Sequence changes in a nanobody designed against a Micromonospora DUF2795 domain-containing protein

Target sequence: MATLVRQATPTSAHPPPTRAEKTLMTVTRTELAVHVEAAFTTGPATRDRILAHAAGSHARPEIIAVLQALPDKPYPTIRNLWYELGHVPIGS

Starting nanobody, numbered sequentially along the chain like the target: QVQLVESGGGLVQPRGSLRLSCAASGFTSSIYVMSWYRQAPGKEREMVSTIIIKSGYANYSDSVKGRFTISRDNAKNTVYLHMNSLKPEDTAVYYCNAIGRNGNPWGQGTQVTVSS

This is the structural model for those sequences.
Amino acid sequence: MATLVRQATPTSAHPPPTRAEKTLMTVTRTELAVHVEAAFTTGPATRDRILAHAAGSHARPEIIAVLQALPDKPYPTIRNLWYELGHVPIGS
Amino acid sequence: QVQLVESGGGLVQPRGSLRLSCAASGFTSSIYVMSWYRQAPGKEREMVSTIIIKSGYANYSDSVKGRFTISRDNAKNTVYLHMNSLKPEDTAVYYCNAIGRNGNPWGQGTQVTVSS
């Protein structure tokens, strides 16, 4: 019985990304919330205020890029961000 | 890549003024946000001020609000921190940070010492 050493098919059983790889590839609403919730403590926040708070909390570039792409308007609550970011997974 | 070089630090008397500069080079059009942080001996690095490059919107920590002003000169790819009414507790190494499409670089820091 010969052992087949070569993986001939594209059905590779790719291991799931490590925690670090997932963080680098995927932005989640849970991660976003950690960085932006403080922008809403005094009420509605503009995109610029949200960005400034995220930058000040050491948000990684991928987080800033997502926030930079938001429409430039006031956001009454953090829930209003999720309406704009419907394609962003909730995460753990 | 983006590189940052801080300058303008030095020794200054209390209630004095100082202007720090942070010059950016490389893919500077990719920068969204620039910030100043500081770290005093034995303390954690803390945010001082942030500026959104496109709009000019600025934010400040409570400890410097009213005394420090951040500004930008996009033609020179430079951000400034104008520090007024300096206090001994402002003594720290000041670091420039940028966040953008091409990374999140830090400068090497510039020392500010406020002594009586």

All structures and effects on binding described here are computed predictions, not measurements.

Design 1. T50L and I99W alter the starting binder's Thr50 (CDR2), which rests on target Ala52, and Ile99 (CDR3), which contacts target Ala55, Pro61 and Ile64. The variant is thought to be far less able to bind. It has no reliable placement on the target, perhaps because one or both larger side chains crowd the helical surface. The starting design remains the running best.

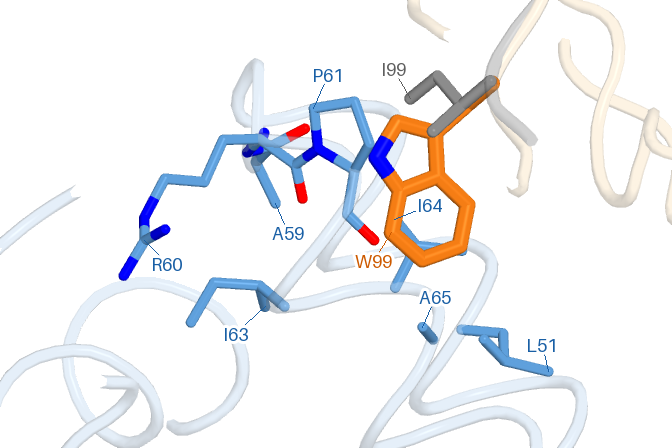
I99W, overlaid on the earlier pose near target Pro61 and Ile64, with the old side chain gray, the new one orange and target residues blue. Here and below, any dashes link polar atoms that lie close in one sampled model; only those that persist from model to model count as bonds in the text.

Design 2. Y32R replaces a CDR1 tyrosine lying against target Ile64, Ala65 and Gln68, and I52N replaces a CDR2 isoleucine against target Asp48, Leu51 and Ala52. According to the structural model, the pair greatly decreases binding. No dependable complex emerges. Both changes put polar groups where nonpolar surfaces met, a possible cost, and neither is kept.

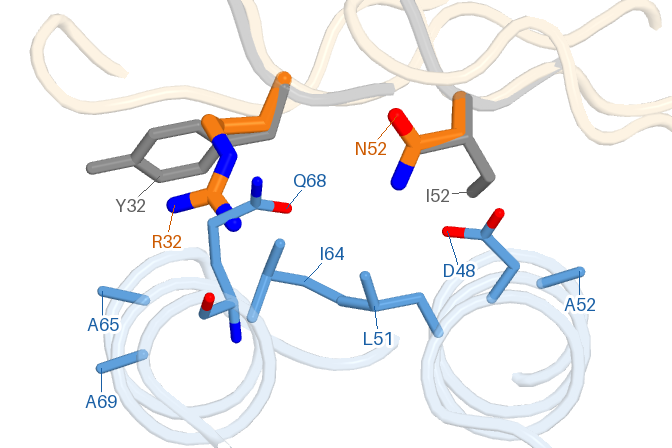
Y32R and I52N, overlaid on the earlier pose near target Leu51, Ala52, Ile64 and Gln68.

Design 3. S35A (CDR1) and G100S (CDR3) change residues that only graze target Ala55 and Pro61, respectively. If the binder undergoes both, its complex is expected to form much less readily. The binding mode becomes uncertain, which such faint original contacts do not explain. The starting design stays.

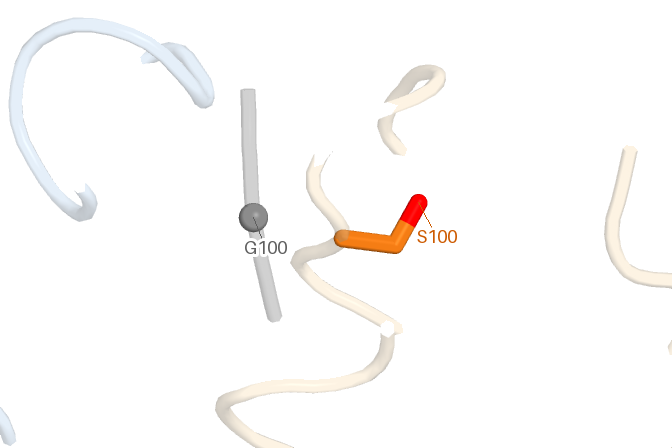
G100S, with no target residue close enough to be drawn.

Design 4. N59M replaces a CDR2 asparagine touching target Ala52, and G100K replaces the glycine at the edge of target Pro61. When the pair is modeled, the complex is stabilized. Met59 reaches both Ala52 and His53 of the target, while Lys100 still only brushes Pro61 and binder Ile52 loses contact with target Asp48. Methionine's long, nonpolar side chain may cover the helix better, although the two changes are not separated. Both carry forward as the running best.

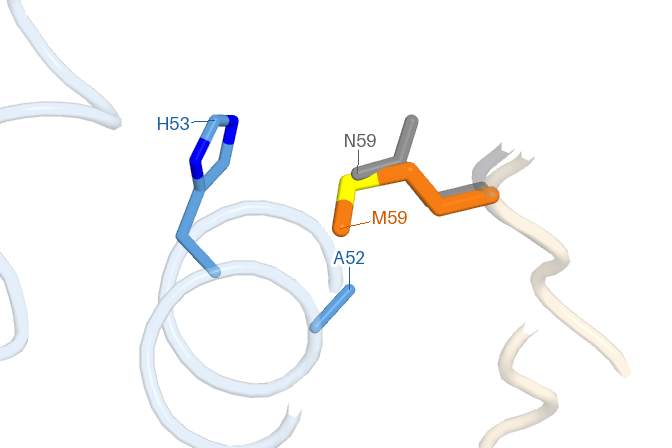
N59M beside target Ala52 and His53.

Design 5. Y32F removes the hydroxyl from the ring against target Ile64, Ala65 and Gln68, and G103L enlarges a CDR3 glycine that skims target Pro61. In silico, these changes should lower affinity. Phe32 keeps the same neighbors, and Leu103 gains no real contact. Binder Ile52 regains target Asp48, but framework Tyr37 loses a hydrogen bond to target His58. That loss may contribute, as may reduced loop flexibility without the glycine. Design 4 stays.

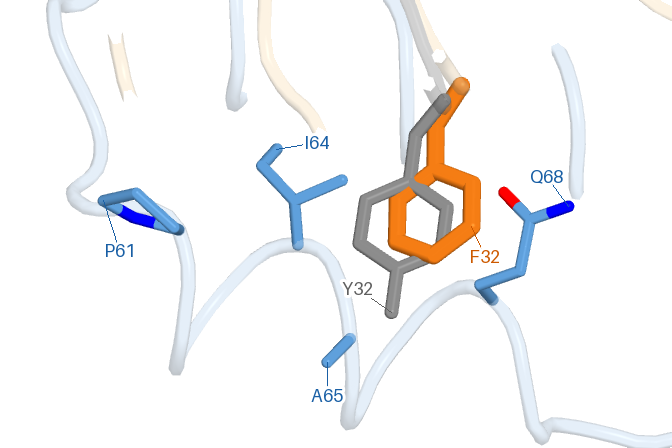
Y32F near target Ile64, Ala65 and Gln68.

Design 6. I52E puts an acid in place of the isoleucine on target Leu51 and Ala52, and N104R lengthens a CDR3 residue now only just reaching target Pro61. In a word, the predicted binding is better. The binder shifts on the target. Glu52 forms a salt bridge with target Arg49, despite lying close to the like-charged Asp48, and Arg104 rests on target Ile64. Binder Tyr32 leaves Ile64, Ala65 and Gln68 to meet target Arg47 and Asp48, with a hydrogen bond to Arg47. The charge pair plausibly anchors this arrangement, though either change could drive the gain. This design becomes the running best.

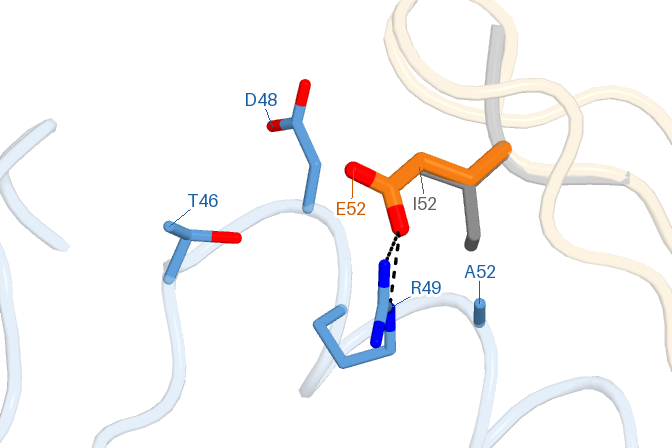
I52E near target Asp48 and Arg49, with the old binder overlaid on the new pose.

Design 7. Y32L replaces the tyrosine that now hydrogen-bonds to target Arg47 and also contacts Asp48 and Leu51. T50G removes a side chain resting on target Ala55. The variant is thought to be less able to bind. Leu32 keeps all three neighbors but cannot make the hydrogen bond, and Gly50 makes no lasting contact. These losses probably outweigh a new salt bridge from binder Lys54 to target Asp72. Design 6 stays.

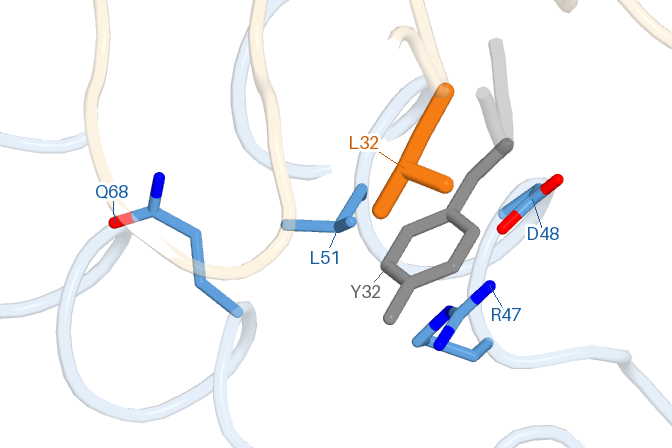
Y32L near target Arg47, Asp48 and Leu51.

Design 8. V33T adds a hydroxyl to a CDR1 position touching target Leu51 and Ala52. R101Q neutralizes a CDR3 arginine that hydrogen-bonds to the backbone of target Ala69 and lies near the like-charged Arg47. According to the structural model, binding decreases sharply. Thr33 keeps valine's contacts, while Gln101 merely grazes target Gln68. A hydroxyl against nonpolar residues or the lost positive charge may be responsible, but the contacts do not account for so large a drop. Neither change is kept.

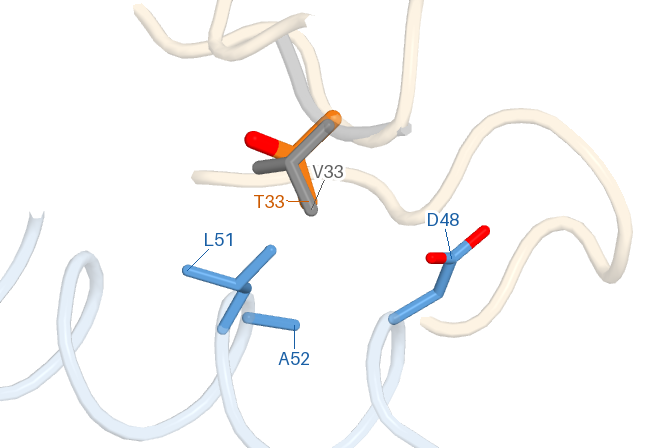
V33T beside target Leu51 and Ala52.

Design 9. A58T changes a CDR2 residue with no persistent target contact, and R101K shortens the arginine bonded to target Ala69 while keeping its charge. With both, the complex is predicted to form about as readily. Thr58 stays clear of the target and Lys101 only brushes target Gln68. The bridge from binder Lys54 to target Asp72 appears, while framework Met47 leaves target His58. The Ala69 bond seems dispensable, at least with lysine here. Design 6 remains the running best.

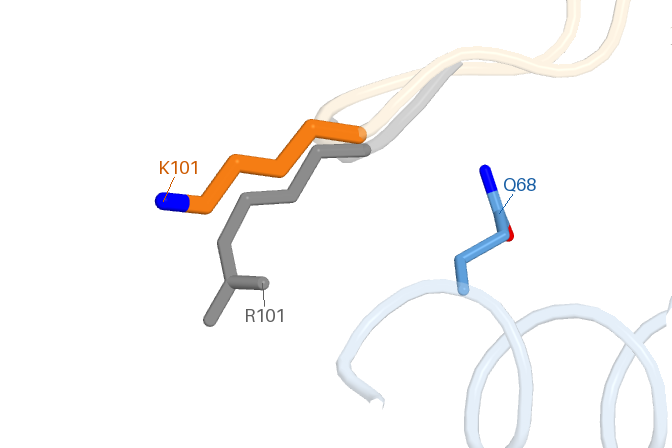
R101K near target Gln68, with the old binder overlaid on the new pose.

Design 10. Y32D replaces the tyrosine on target Arg47, Asp48 and Leu51, and G103D replaces a glycine whose backbone now hydrogen-bonds to target Gln68. When these are modeled, the complex is strongly destabilized. Asp32 forms a salt bridge with Arg47, but it also sits against the negative Asp48 and no longer covers Leu51. Asp103 keeps the backbone bond, while binder Arg101 loses its bond to target Ala69. Repulsion and lost nonpolar contact may outweigh the bridge. Design 6 stays.

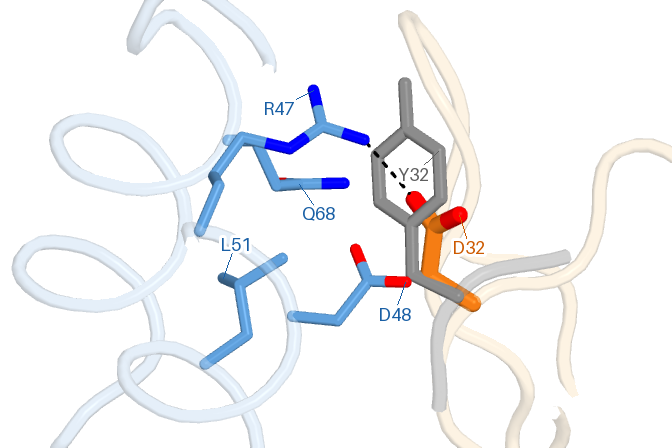
Y32D near target Arg47, Asp48 and Leu51.

Design 11. V33Y and S35L enlarge two CDR1 residues, the valine on target Leu51 and Ala52 and the serine just within reach of target Ala55. In silico, they should lower affinity considerably. The binder finds no well-defined position, suggesting that this close approach to the helix has little room for extra bulk. Both are discarded.

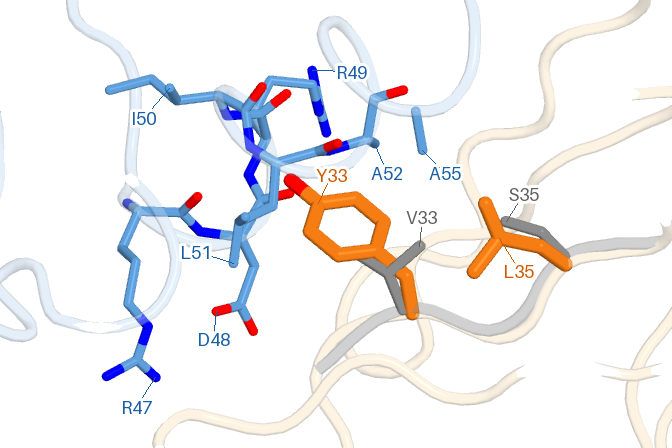
V33Y and S35L, overlaid on the earlier pose near target Leu51, Ala52 and Ala55.

Design 12. E52D shortens the acid paired with target Arg49. Y57F removes the hydroxyl from a CDR2 tyrosine that lies on target Arg49 and His53 and hydrogen-bonds to the latter. Summed up briefly, the predicted binding is much worse. The complex cannot be placed with any certainty. Aspartate may reach Arg49 poorly while still facing Asp48, and phenylalanine leaves a wholly nonpolar ring beside a charged residue. Design 6 stays.

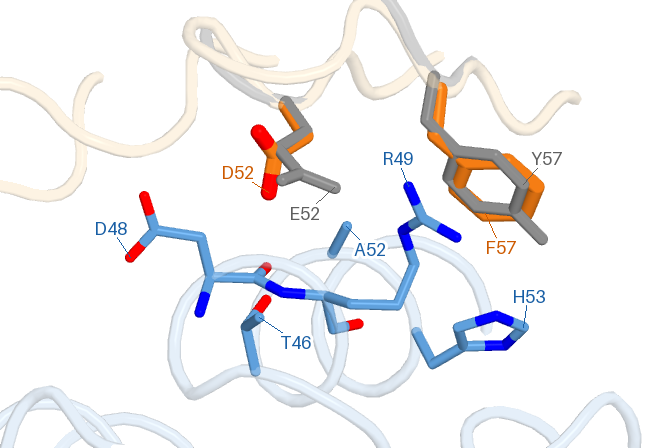
E52D and Y57F, overlaid on the earlier pose near target Asp48, Arg49 and His53.

Design 13. Y32A strips away the ring on target Arg47, Asp48 and Leu51, and I99F replaces the isoleucine now lying among target Leu51, Ile64 and Gln68. The variant is thought to be much less able to bind. No trustworthy binding mode results. Alanine probably leaves a gap, and the rigid phenyl ring may fit poorly between the target's helices. Neither is kept.

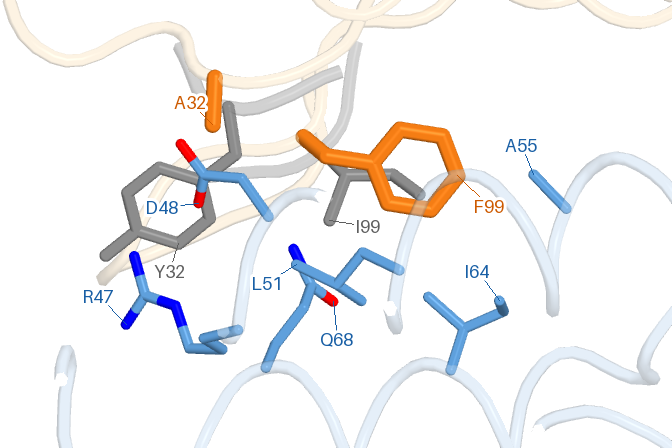
I99F and Y32A near target Arg47, Leu51, Ile64 and Gln68.

Design 14. M59N restores asparagine where methionine now contacts target His53 and Gly56, and R101T replaces the arginine bonded to target Ala69. According to the structural model, this decreases binding. Asn59 only skims target Ala52 and His53, Thr101 has no stable contact, and binder Val33 loses target Leu51. The Lys54 bridge to target Asp72 returns. The result fits a useful role for Met59, as in design 4, but the lost charge at 101 could also matter. Design 6 stays.

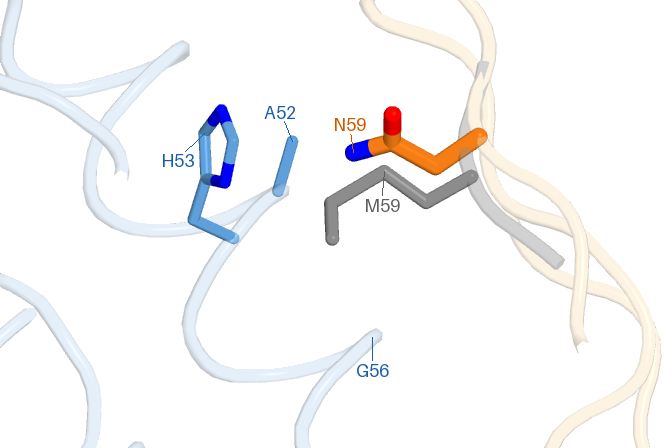
M59N near target Ala52, His53 and Gly56.

Design 15. Y32N replaces the tyrosine bonded to target Arg47, and I99V trims the isoleucine against target Leu51, Ile64 and Gln68. If the binder undergoes both, the complex is expected to form far less readily. Asn32 hydrogen-bonds to target Asp48 and Gln68 and still touches Leu51, but leaves Arg47. Val99 hardly reaches its neighbors. Binder Tyr37 and Arg104 gain hydrogen bonds to the target backbone, while Tyr57 loses its bond to target His53. The added polar contacts apparently cannot make up for looser packing, and design 6 stays.

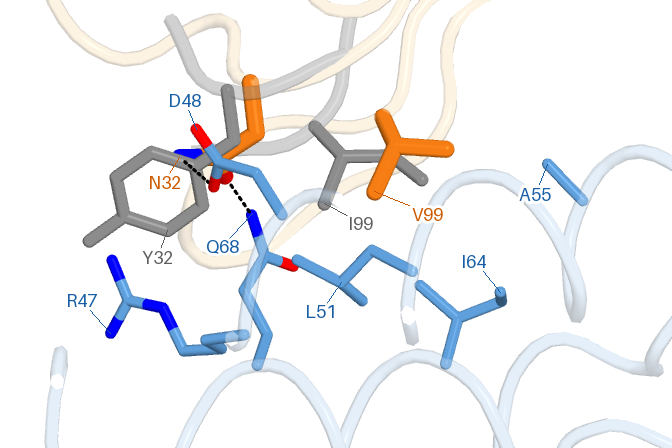
Y32N and I99V near target Asp48, Leu51, Ile64 and Gln68.

Design 16. Y57H puts a smaller ring in place of the tyrosine on target Arg49 and His53, and R101K again replaces the arginine bonded to target Ala69. When the pair is modeled, the complex is stabilized. His57 contacts only Arg49, so the hydrogen bond to His53 appears unnecessary, and Lys101 grazes target Gln68. Binder Tyr37 bonds to the backbone of target Ala55, Val33 moves from target Leu51 to Asp48, and Lys54 pairs with target Asp72. The neutral result of design 9 hints that His57 matters, perhaps by letting the binder settle differently, but neither change is tested alone. Both enter the running best.

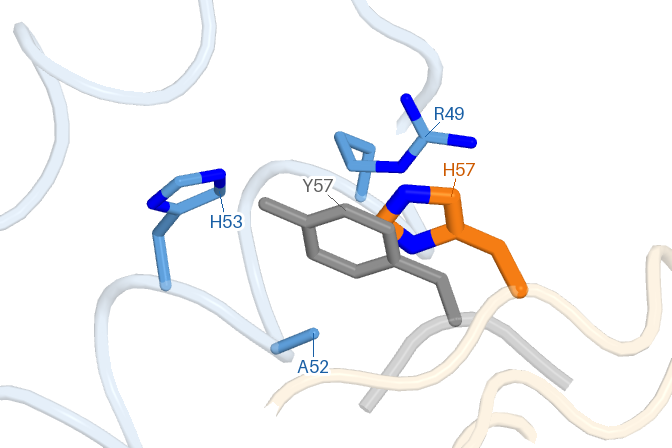
Y57H near target Arg49 and His53.

Design 17. E52I and K100G restore two starting residues, replacing the glutamate paired with target Arg49 and the lysine whose backbone hydrogen-bonds to target Gln68. In silico, they should lower affinity greatly. The binder no longer has a well-supported position. Losing the salt bridge is a likely cause, since glycine could in principle make the same backbone bond, although it may also loosen CDR3. Design 16 stays.

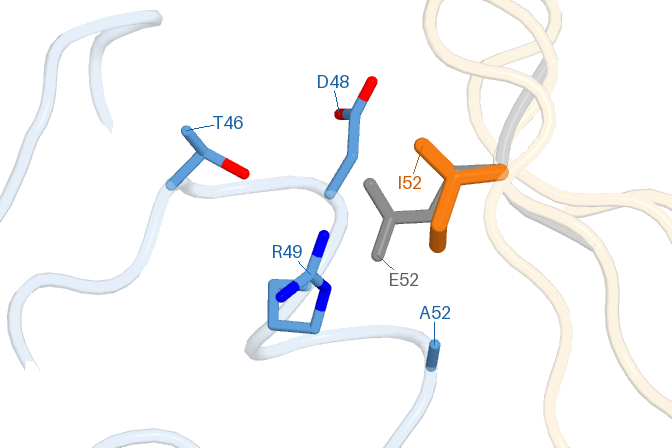
E52I, overlaid on the earlier pose near target Asp48 and Arg49.

The best overall is design 16, which carries I52E, Y57H, N59M, G100K, R101K and N104R. Its interface is modeled with confidence, and it is predicted to bind far better than the starting nanobody.

Final sequence: QVQLVESGGGLVQPRGSLRLSCAASGFTSSIYVMSWYRQAPGKEREMVSTIEIKSGHAMYSDSVKGRFTISRDNAKNTVYLHMNSLKPEDTAVYYCNAIKKNGRPWGQGTQVTVSS

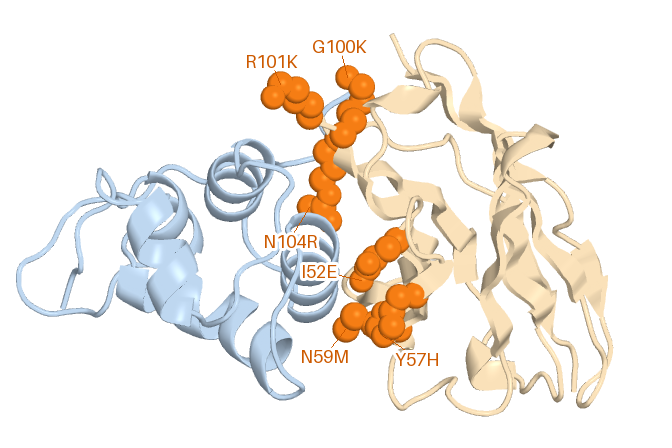
The final complex, with the target pale blue, the binder pale orange and side chains that differ from the start as orange spheres.

The predictions favor a binder that covers the target helix from Arg47 to Gly56 and reaches Ile64 and Gln68 with CDR3. Because changes come in pairs, the preferences at single positions are inferences. On the helix's charged end, they favor glutamate at binder position 52 to pair with target Arg49, with histidine at 57 alongside. Tyrosine at 32 both bonds to target Arg47 and covers Leu51, and every design replacing it is predicted to bind less well.

The nonpolar surface appears to need closely sized side chains: binder Ile99 among target Leu51, Ile64 and Gln68, Met59 over target Ala52 and His53, and compact residues at 33, 35 and 50. Binder Tyr37 bonds to the backbone of target Ala55. In CDR3, the backbones of Lys100 and Gly103 bond to target Gln68, Arg104 lies on target Ile64, and a basic residue is preferred at 101.

The predictions disfavor added bulk at binder positions 33, 35, 50 and 99, trimming at 50 or 99, and aspartate at 32 or 52 beside target Asp48. An extra salt bridge is not enough by itself, since binder Lys54 pairs with target Asp72 in designs predicted to bind better, similarly and worse.